# A nanobody against bacterial tRNA(adenine(34)) deaminase

The target, a bacterial tRNA(adenine(34)) deaminase: MQAERFMRRAVELARGNIGQGGRPFGAVLVRDGQVLAEAANGIHLDHDPSAHAEMLAIRRASAVLGTPRLDGCTIYASGHPCPMCLAAMYISGVGEAWYAYSNEDGAPYGLSTTAVYERLMAGPASPGSGLRQLRPEGEDGLYREWAQRCG

The starting binder, a 123-residue nanobody: QVQLVESGGGLVQAGGSLRLSCAASGFTGRPISEGWYRQAPGKEREFVAAIIRLVSSTYYADSVKGRFTISRDNAKNTVYLQMNSLKPEDTAVYYCAVDTLNVEDYYEGYAYWGQGTQVTVSS

Computed backbone of the complex, before any changes:
């Protein structure tokens, strides 16, 4: 199956990353049967906490296409996407996503993001969330200014 | 016109089961997640269960894990909540919710809520 071949490649990227000192996550981004981007988790390379395999694949594919829109694309992720990566897939318009290893598979090894999903589902208004609004005094109309200049 | 129609609530004895349904129609945006929330009298609305559409993953509040199951029928565009081993503390109004994202821009999203269905669990 073509989809299985793409997923095997994502797992190969994940496995290869172990040998380079990285976390075991790989991703392959495809459109119309063609690979637009591949990536492995790169957090260990640049100390970028957002350098998940899916994030890197999205950034690279967007650069190749010259657009932030990834409509019609499919991501094959070796592990279940974290909430950050999932949000990026939605925002970019990725149409389909598959994963090989679940959060349950990763939990014994400290590789699960289930707790992050559960916290987000409880909502940002949860006691102790830490997210609060601070509007500077006199600040008004920033988005109106943007709409007038760029709209 | 967006519509979320809940059904399946009612009165049930402790230990019993109910199956809630939420039929959805009229969305123009892309669904991100579908889920169930509940609100008991005098309490804040709390999360019960959700399905993330893109990866079909399910998530549950600790209070219902192992007893409740969320599922989806894509052909009917309907989300279900199977509630087993019901307890009096499960008594609440249950709300179906769908989060969507506007396909025309990357940042505009909408949450839609049903009107709620009462679940009452007698001891």
């Amino acid at each position: 199956m073509q989809a299985e071949r793409f997923m095997r490649r994502a797992v190969e990227l994940a496995r290869g990353n172990i040998g380079q000192g990285g976390r075991p996550f790989g991703a392959v981004l495809v459109r119309d049967g063609q690979v637009l981007a591949e990536a492995a988790n790169g957090i260990h390379l640049d100390h970028d906490p957002s350098a998940h395999a899916e994030m890197l694949a999205i950034r690279r594919a967007s650069a190749v296409l010259g657009t932030p829109r990834l409509d019609g694309c499919t991501i094959y992720a070796s592990g279940h996407p974290c909430p950050m990566c999932l949000a990026a897939m939605y925002i970019s318009g990725v149409g389909e996503a598959w994963y090989a290893y679940s959060n349950e598979d990763g939990a014994p090894y400290g590789l699960s993001t289930t707790a992050v999903y559960e916290r987000l589902m409880a909502g940002p208004a949860s006691p102790g969330s830490g997210l609060r609004q601070l509007r500077p005094e006199g600040e008004d109309g920033l988005y109106r200014e943007w709409a007038q200049r760029c709209g | 016109q967006v519509q979320l129609v809940e059904s399946g609530g009612g009165l049930v004895q402790a230990g019993g089961s109910l199956r809630l349904s939420c039929a959805a129609s009229g969305f123009t945006g892309r669904p991100i997640s579908e889920g169930w929330y509940r609100q008991a009298p005098g309490k804040e609305r709390e999360f019960v269960a959700a399905i993330i559409r893109l990866v079909s993953s399910t998530y549950y509040a600790d209070s219902v894990k192992g007893r409740f199951t969320i599922s989806r029928d894509n052909a009917k565009n309907t989300v279900y909540l199977q509630m087993n081993s019901l307890k009096p503390e499960d008594t609440a109004v249950y709300y179906c919710a769908v989060d969507t994202l506007n396909v025309e821009d990357y940042y505009e999203g909408y949450a839609y809520w049903g009107q709620g269905t009462q679940v009452t669990v007698s001891s």

Numbering runs sequentially along each chain, with no antibody scheme. Residues belong to the binder unless marked as the target's. Every structure and every verdict on binding here comes from computation, and none from experiment.

## The site

The site spans target helices bearing L86, Y90, Y117 and M121, a strand bearing A97 and Y99, and nearby loops. At the start, R30 and I32 of CDR1 and L101 of CDR3 gather around target Y90. CDR2 lays I52, L54 and V55 against target L86, while S57 hydrogen-bonds to target H80. CDR3 reaches target R69, and framework K65 forms a salt bridge with target E118.

Each design adds mutations to the running best, initially this starting binder.

## CDR2 and the surface around target L86

With V55L, the predicted affinity for the target stays about where it was. Leucine keeps valine's contacts with target P81 and L86 but loses target Y99. The S57 hydrogen bond and the contact of A50 with target M121 also disappear. Either aliphatic side chain seems acceptable here, and the starting binder remains the running best.

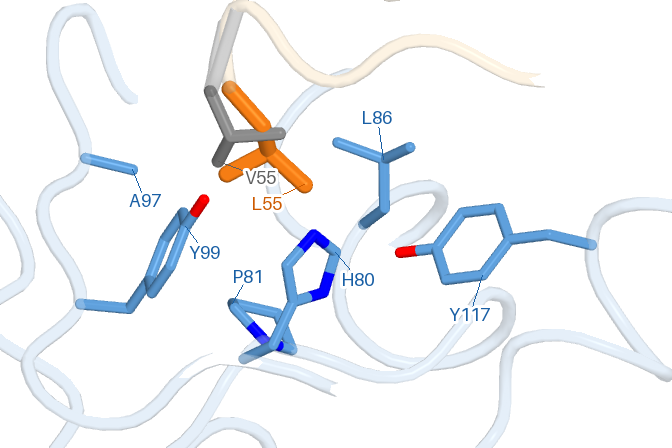
V55L near target P81, L86 and Y99, with the old side chain gray, the new one orange and target residues blue. These views use one predicted model apiece and draw its polar contacts as dashes; the text follows the consensus of the predictions, so the two can differ.

Our model suggests that V55L, Y59I and V103R together enhance recognition of the target. I59 keeps tyrosine's contact with target Y117 and adds target E118, while R103 gives up valine's backbone hydrogen bond to target R69. I52 shifts from target M121 to Y117, and S57 gains target Y99. Since V55L alone is neutral, the gain probably involves position 59 or 103. This becomes the running best.

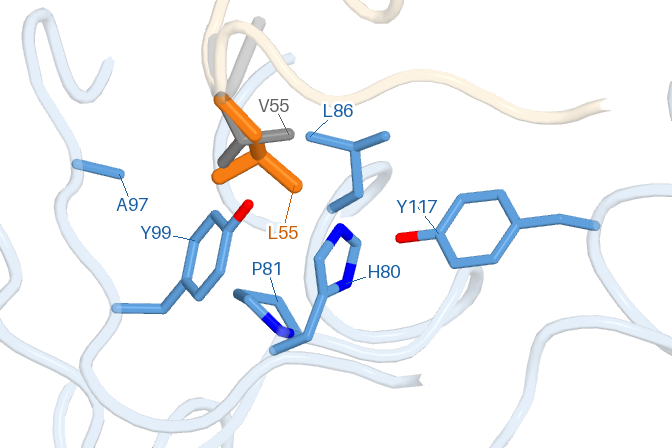
V55L among target H80, P81, L86 and Y99.

The binder bearing S33R, L55V and S57V is predicted to engage the target far less tightly than the running best does. No reliable pose emerges, so only the old contacts guide us. Valine was acceptable at 55 earlier, which casts suspicion on the others: V57 lacks the hydroxyl for bonding to target H80, and R33 brings charge near target M121.

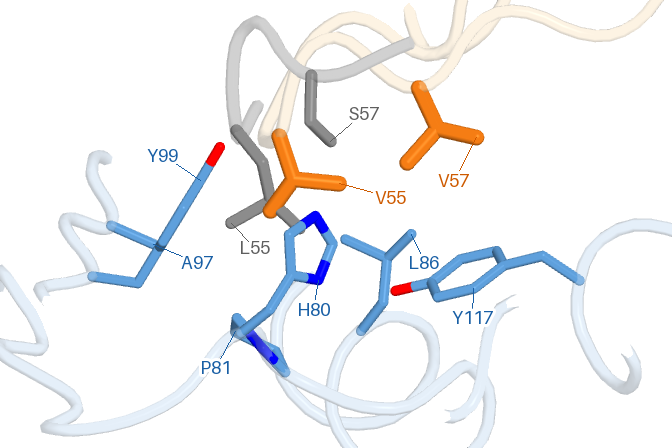
L55V and S57V near target H80, P81 and L86.

In this binder, I52G, L55F and R103I sharply reduce predicted binding, leaving its placement uncertain. Glycine removes the side chain that touched target L86 and Y117, and phenylalanine may crowd target P81. Either could disrupt the hydrophobic fit.

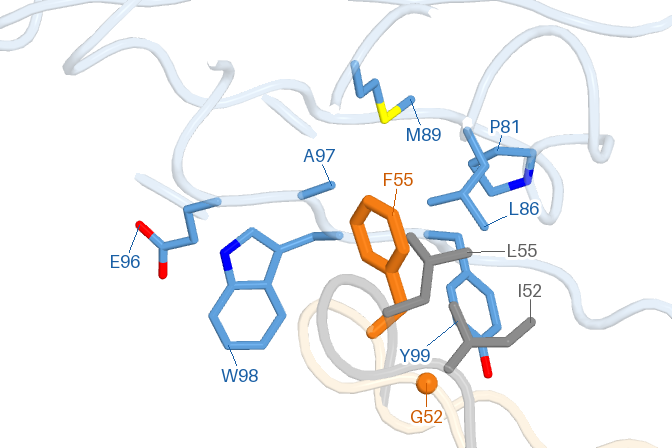
L55F and I52G laid onto the earlier design's pose, near target P81, L86 and M89.

Computationally, the binder carrying R53K, L55P, S57N and L101F compares very unfavorably with the running best and finds no convincing pose. Proline may distort CDR2, and asparagine may not reproduce serine's bond to target H80, but no single mutation can be blamed.

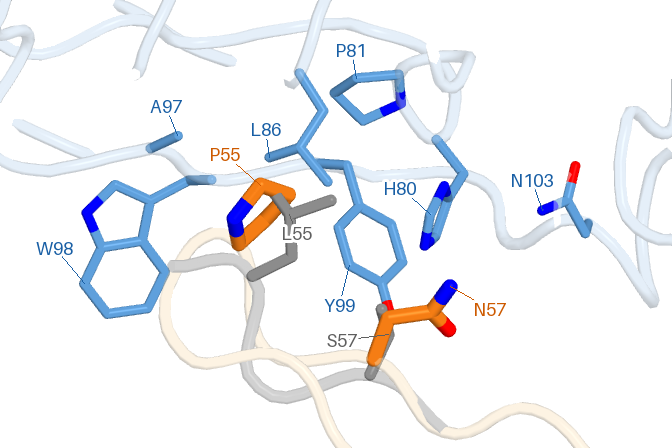
L55P and S57N laid onto the earlier design's pose, near target H80, P81 and Y99.

With I32V, L55W and L101M, the predicted affinity falls steeply, and the complex cannot be modelled with confidence. Tryptophan may be too bulky for leucine's place against target P81 and L86. The other mutations alter side chains that lay against target Y90.

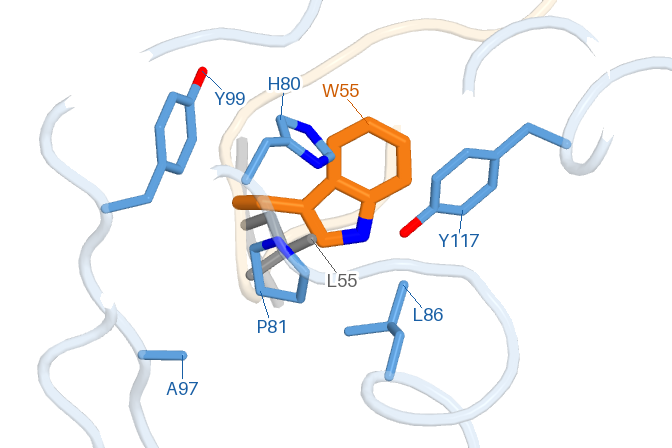
L55W beside target H80, P81 and L86.

Our model suggests that I52L, L54V and R103L greatly hinder recognition, with no dependable pose. L54 had nestled among target L86, M89, Y90, E96 and A97, its backbone hydrogen-bonded to target Y90. Shorter valine may leave that space underfilled.

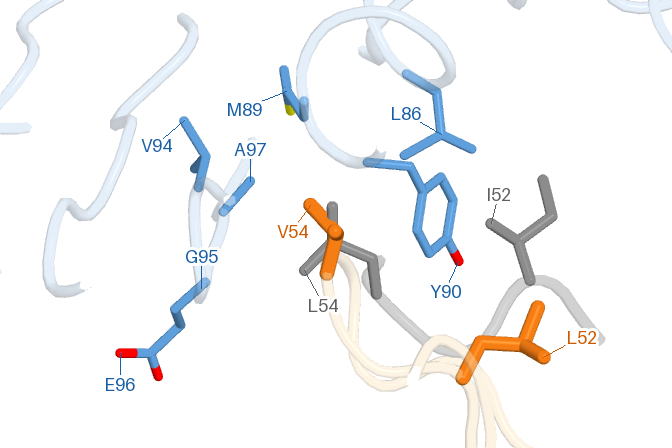
L54V and I52L near target L86, M89 and Y90.

The binder bearing R30S, L54I and L101M is expected to engage the target far less tightly than the running best, and its position is unresolved. Isoleucine matches leucine's size but branches nearer the backbone, which may fit poorly. Serine probably cannot span R30's distance to target Y90 and the backbone of target V94.

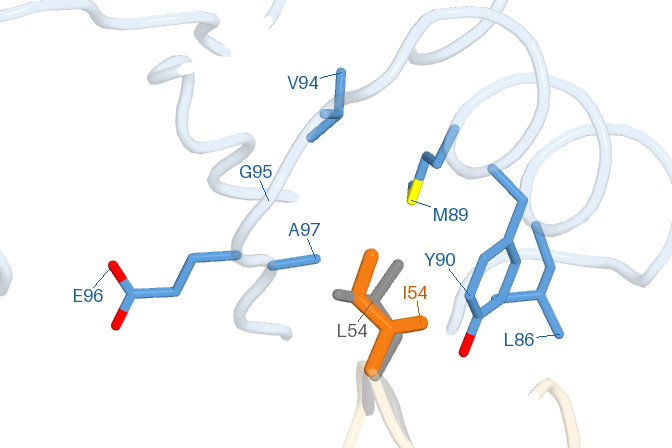
L54I among target L86, M89, Y90 and A97.

## CDR1, CDR3 and the edges of the site

In this binder, E34M reduces predicted binding. Neither glutamate nor methionine touches the target consistently, so the contacts do not explain the loss. The running best is still the V55L, Y59I, V103R design.

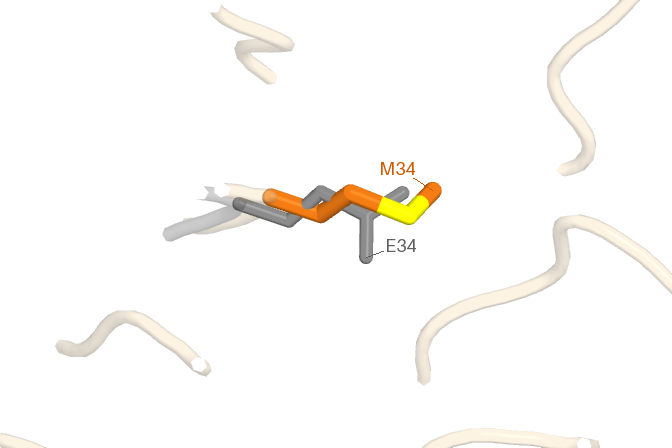
E34M, with no target residue close enough to draw.

Computationally, the binder carrying S33M, I52L, L101Y and E104D compares favorably with the running best and replaces it. M33 rests against target M121, which serine only grazed, and Y101 covers target I91 as well as Y90. L52 keeps isoleucine's partners, and D104 just reaches target R69. The backbone hydrogen bond to target Y90 passes from I32 to P31, while Y106 loosens from target R69. Fuller nonpolar coverage plausibly explains the gain, although no mutation is isolated.

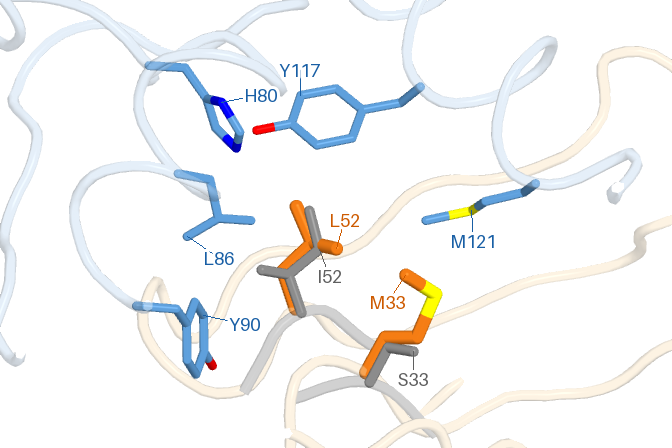
I52L and S33M near target L86, Y117 and M121.

With P31L, S57K and R103V, the predicted affinity drops sharply and no trustworthy pose remains. Each changes a polar contact site. In the running best, P31 bonds through its backbone to target Y90, S57 bonds to target H80, and R103 forms a salt bridge with target D71 despite lying near the positive target R69. Valine cannot make that bridge.

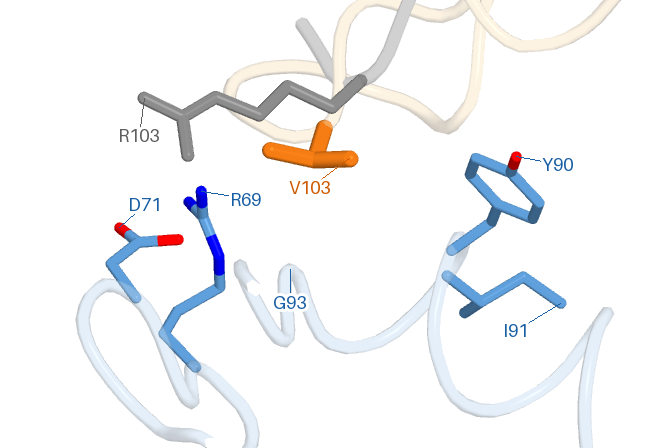
R103V near target R69, D71 and I91.

Our model suggests that I32V, I59V and D104Y strongly hinder recognition. The pose shifts. V59 keeps target Y117 but loses target M121, which I59 reaches in the running best. R30 stops leaning on target Y90, and V32 takes over P31's hydrogen bond. Y104, like aspartate, only brushes target R69. The shorter side chains may seat the binder less snugly.

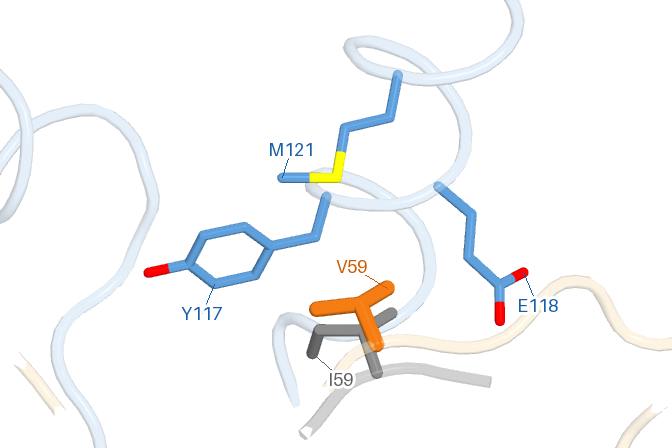
I59V beside target Y117, E118 and M121.

The binder bearing L54F, S57D, R103K and D104I is predicted to engage the target much less tightly than the running best, with no credible pose. Phenylalanine may overfill leucine's niche by target L86 and M89, and aspartate brings charge to where serine met target H80 and Y99. The CDR3 mutations also rearrange charge near target R69 and D71.

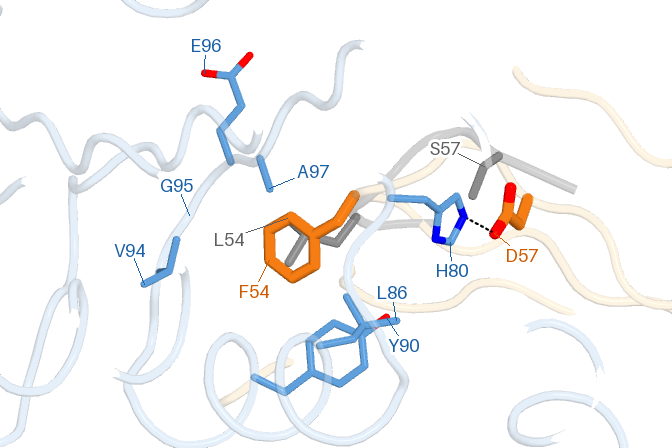
L54F and S57D near target H80, L86 and Y90.

In this binder, E34M, now tested on the newer running best, greatly reduces predicted binding and leaves the pose in doubt. E34 again has no lasting target contact, so any effect is presumably indirect.

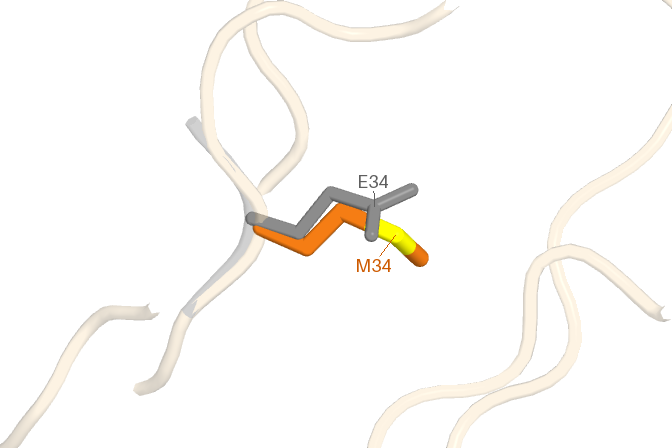
E34M laid onto the earlier design's pose, with no target residue close enough to draw.

Computationally, the binder carrying Y106K compares favorably with the running best and takes its place. Tyrosine only skimmed target R69, and lysine makes no persistent contact. The gain belongs to this mutation, but the contacts do not reveal why.

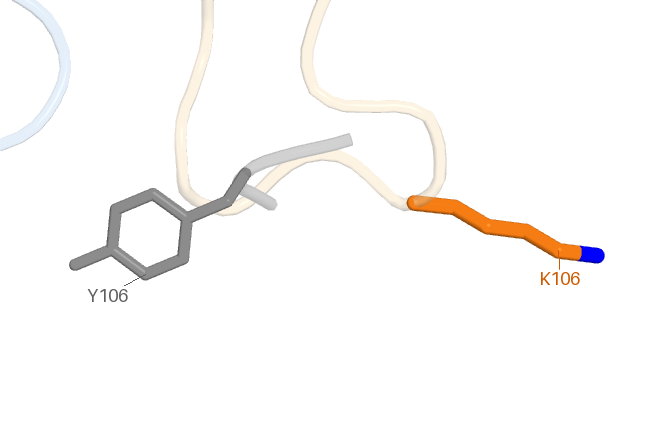
Y106K with the old binder laid onto the new pose, and no target residue close enough to draw.

## The flanks of target Y90

With G29S, I59Y and Y101I, the predicted affinity falls a long way. Position 29 stays clear of the target. Y59 touches target Y117 and M121, and L52 and S57 add contacts, but framework Y37 loses its hold on target M121. I101 hardly meets target Y90 and abandons target I91, while the backbone bond to target Y90 returns from P31 to I32. Losing the ring at 101 is a plausible cause, and the added contacts do not compensate.

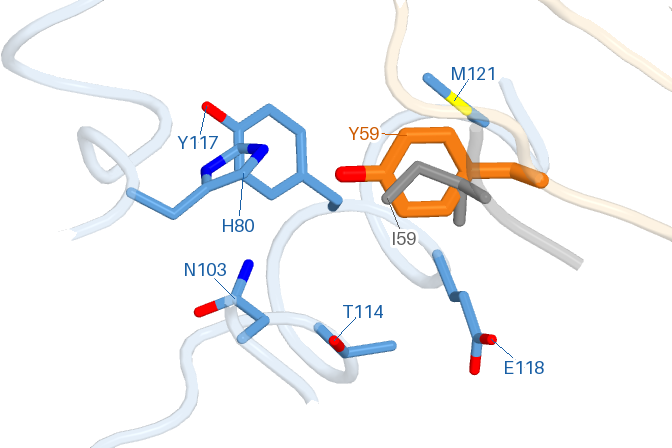
I59Y near target Y117, E118 and M121.

Our model suggests that E34M, R53I and A111R together enhance recognition, giving a new running best. I53, like arginine, only grazes target Y90, and positions 34 and 111 make no stable target contact before or after. The contacts leave this gain unexplained. E34M scores poorly alone on earlier binders, so either it depends on context or its companions outweigh it.

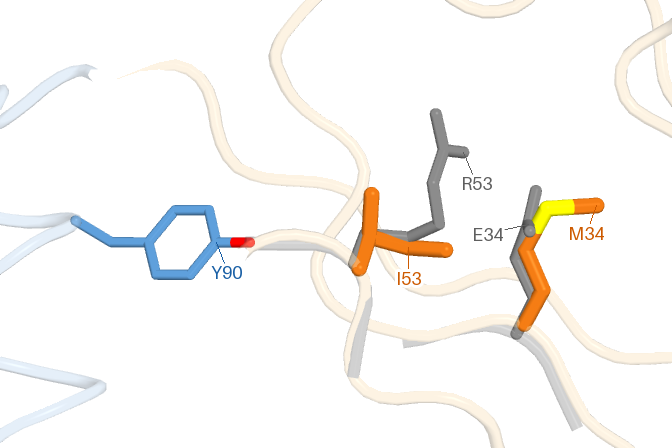
R53I and E34M, with target Y90.

## What the predictions favor

That design is the best overall, with a confidently modelled interface and far better predicted binding than the start. It retains V55L, Y59I, V103R, S33M, I52L, L101Y, E104D, Y106K, E34M, R53I and A111R.

Its sequence: QVQLVESGGGLVQAGGSLRLSCAASGFTGRPIMMGWYRQAPGKEREFVAAILILLSSTIYADSVKGRFTISRDNAKNTVYLQMNSLKPEDTAVYYCAVDTYNRDDKYEGYRYWGQGTQVTVSS

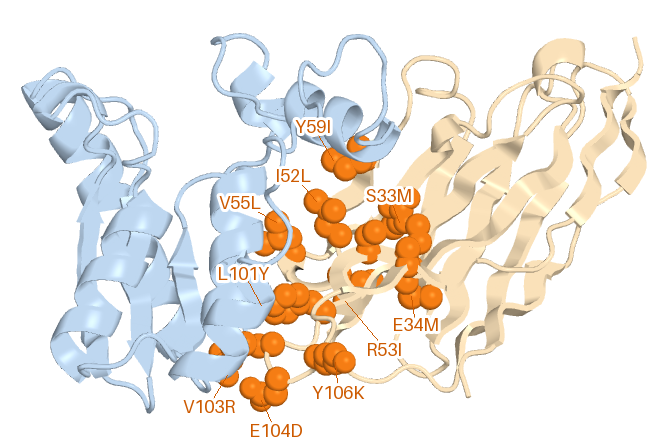
The final complex, with the target pale blue, the binder pale orange and side chains that differ from the start as orange spheres.

The predictions favor a hydrophobic center around target L86 and Y90. That means leucine at 54, leucine or isoleucine at 52, and leucine or valine at 55. R30, I32 and a tyrosine at 101 surround target Y90, which also bonds to the backbones of P31 and L54. M33, Y37, F47 and I59 cover the helix carrying target Y117 and M121.

At the rim, they favor complementary polar groups: a small serine at 57 for target H80, K65 for target E118, and R103 and D104, which in the final model form salt bridges with target D71 and R69, respectively. Lysine is preferred to tyrosine at 106, for reasons the contacts do not show.

They discourage replacing L54 or S57, putting glycine at 52, or putting proline or an aromatic ring at 55, although all these warnings come from combined mutations. E34M on its own is also disfavored, so even positions outside the interface deserve care.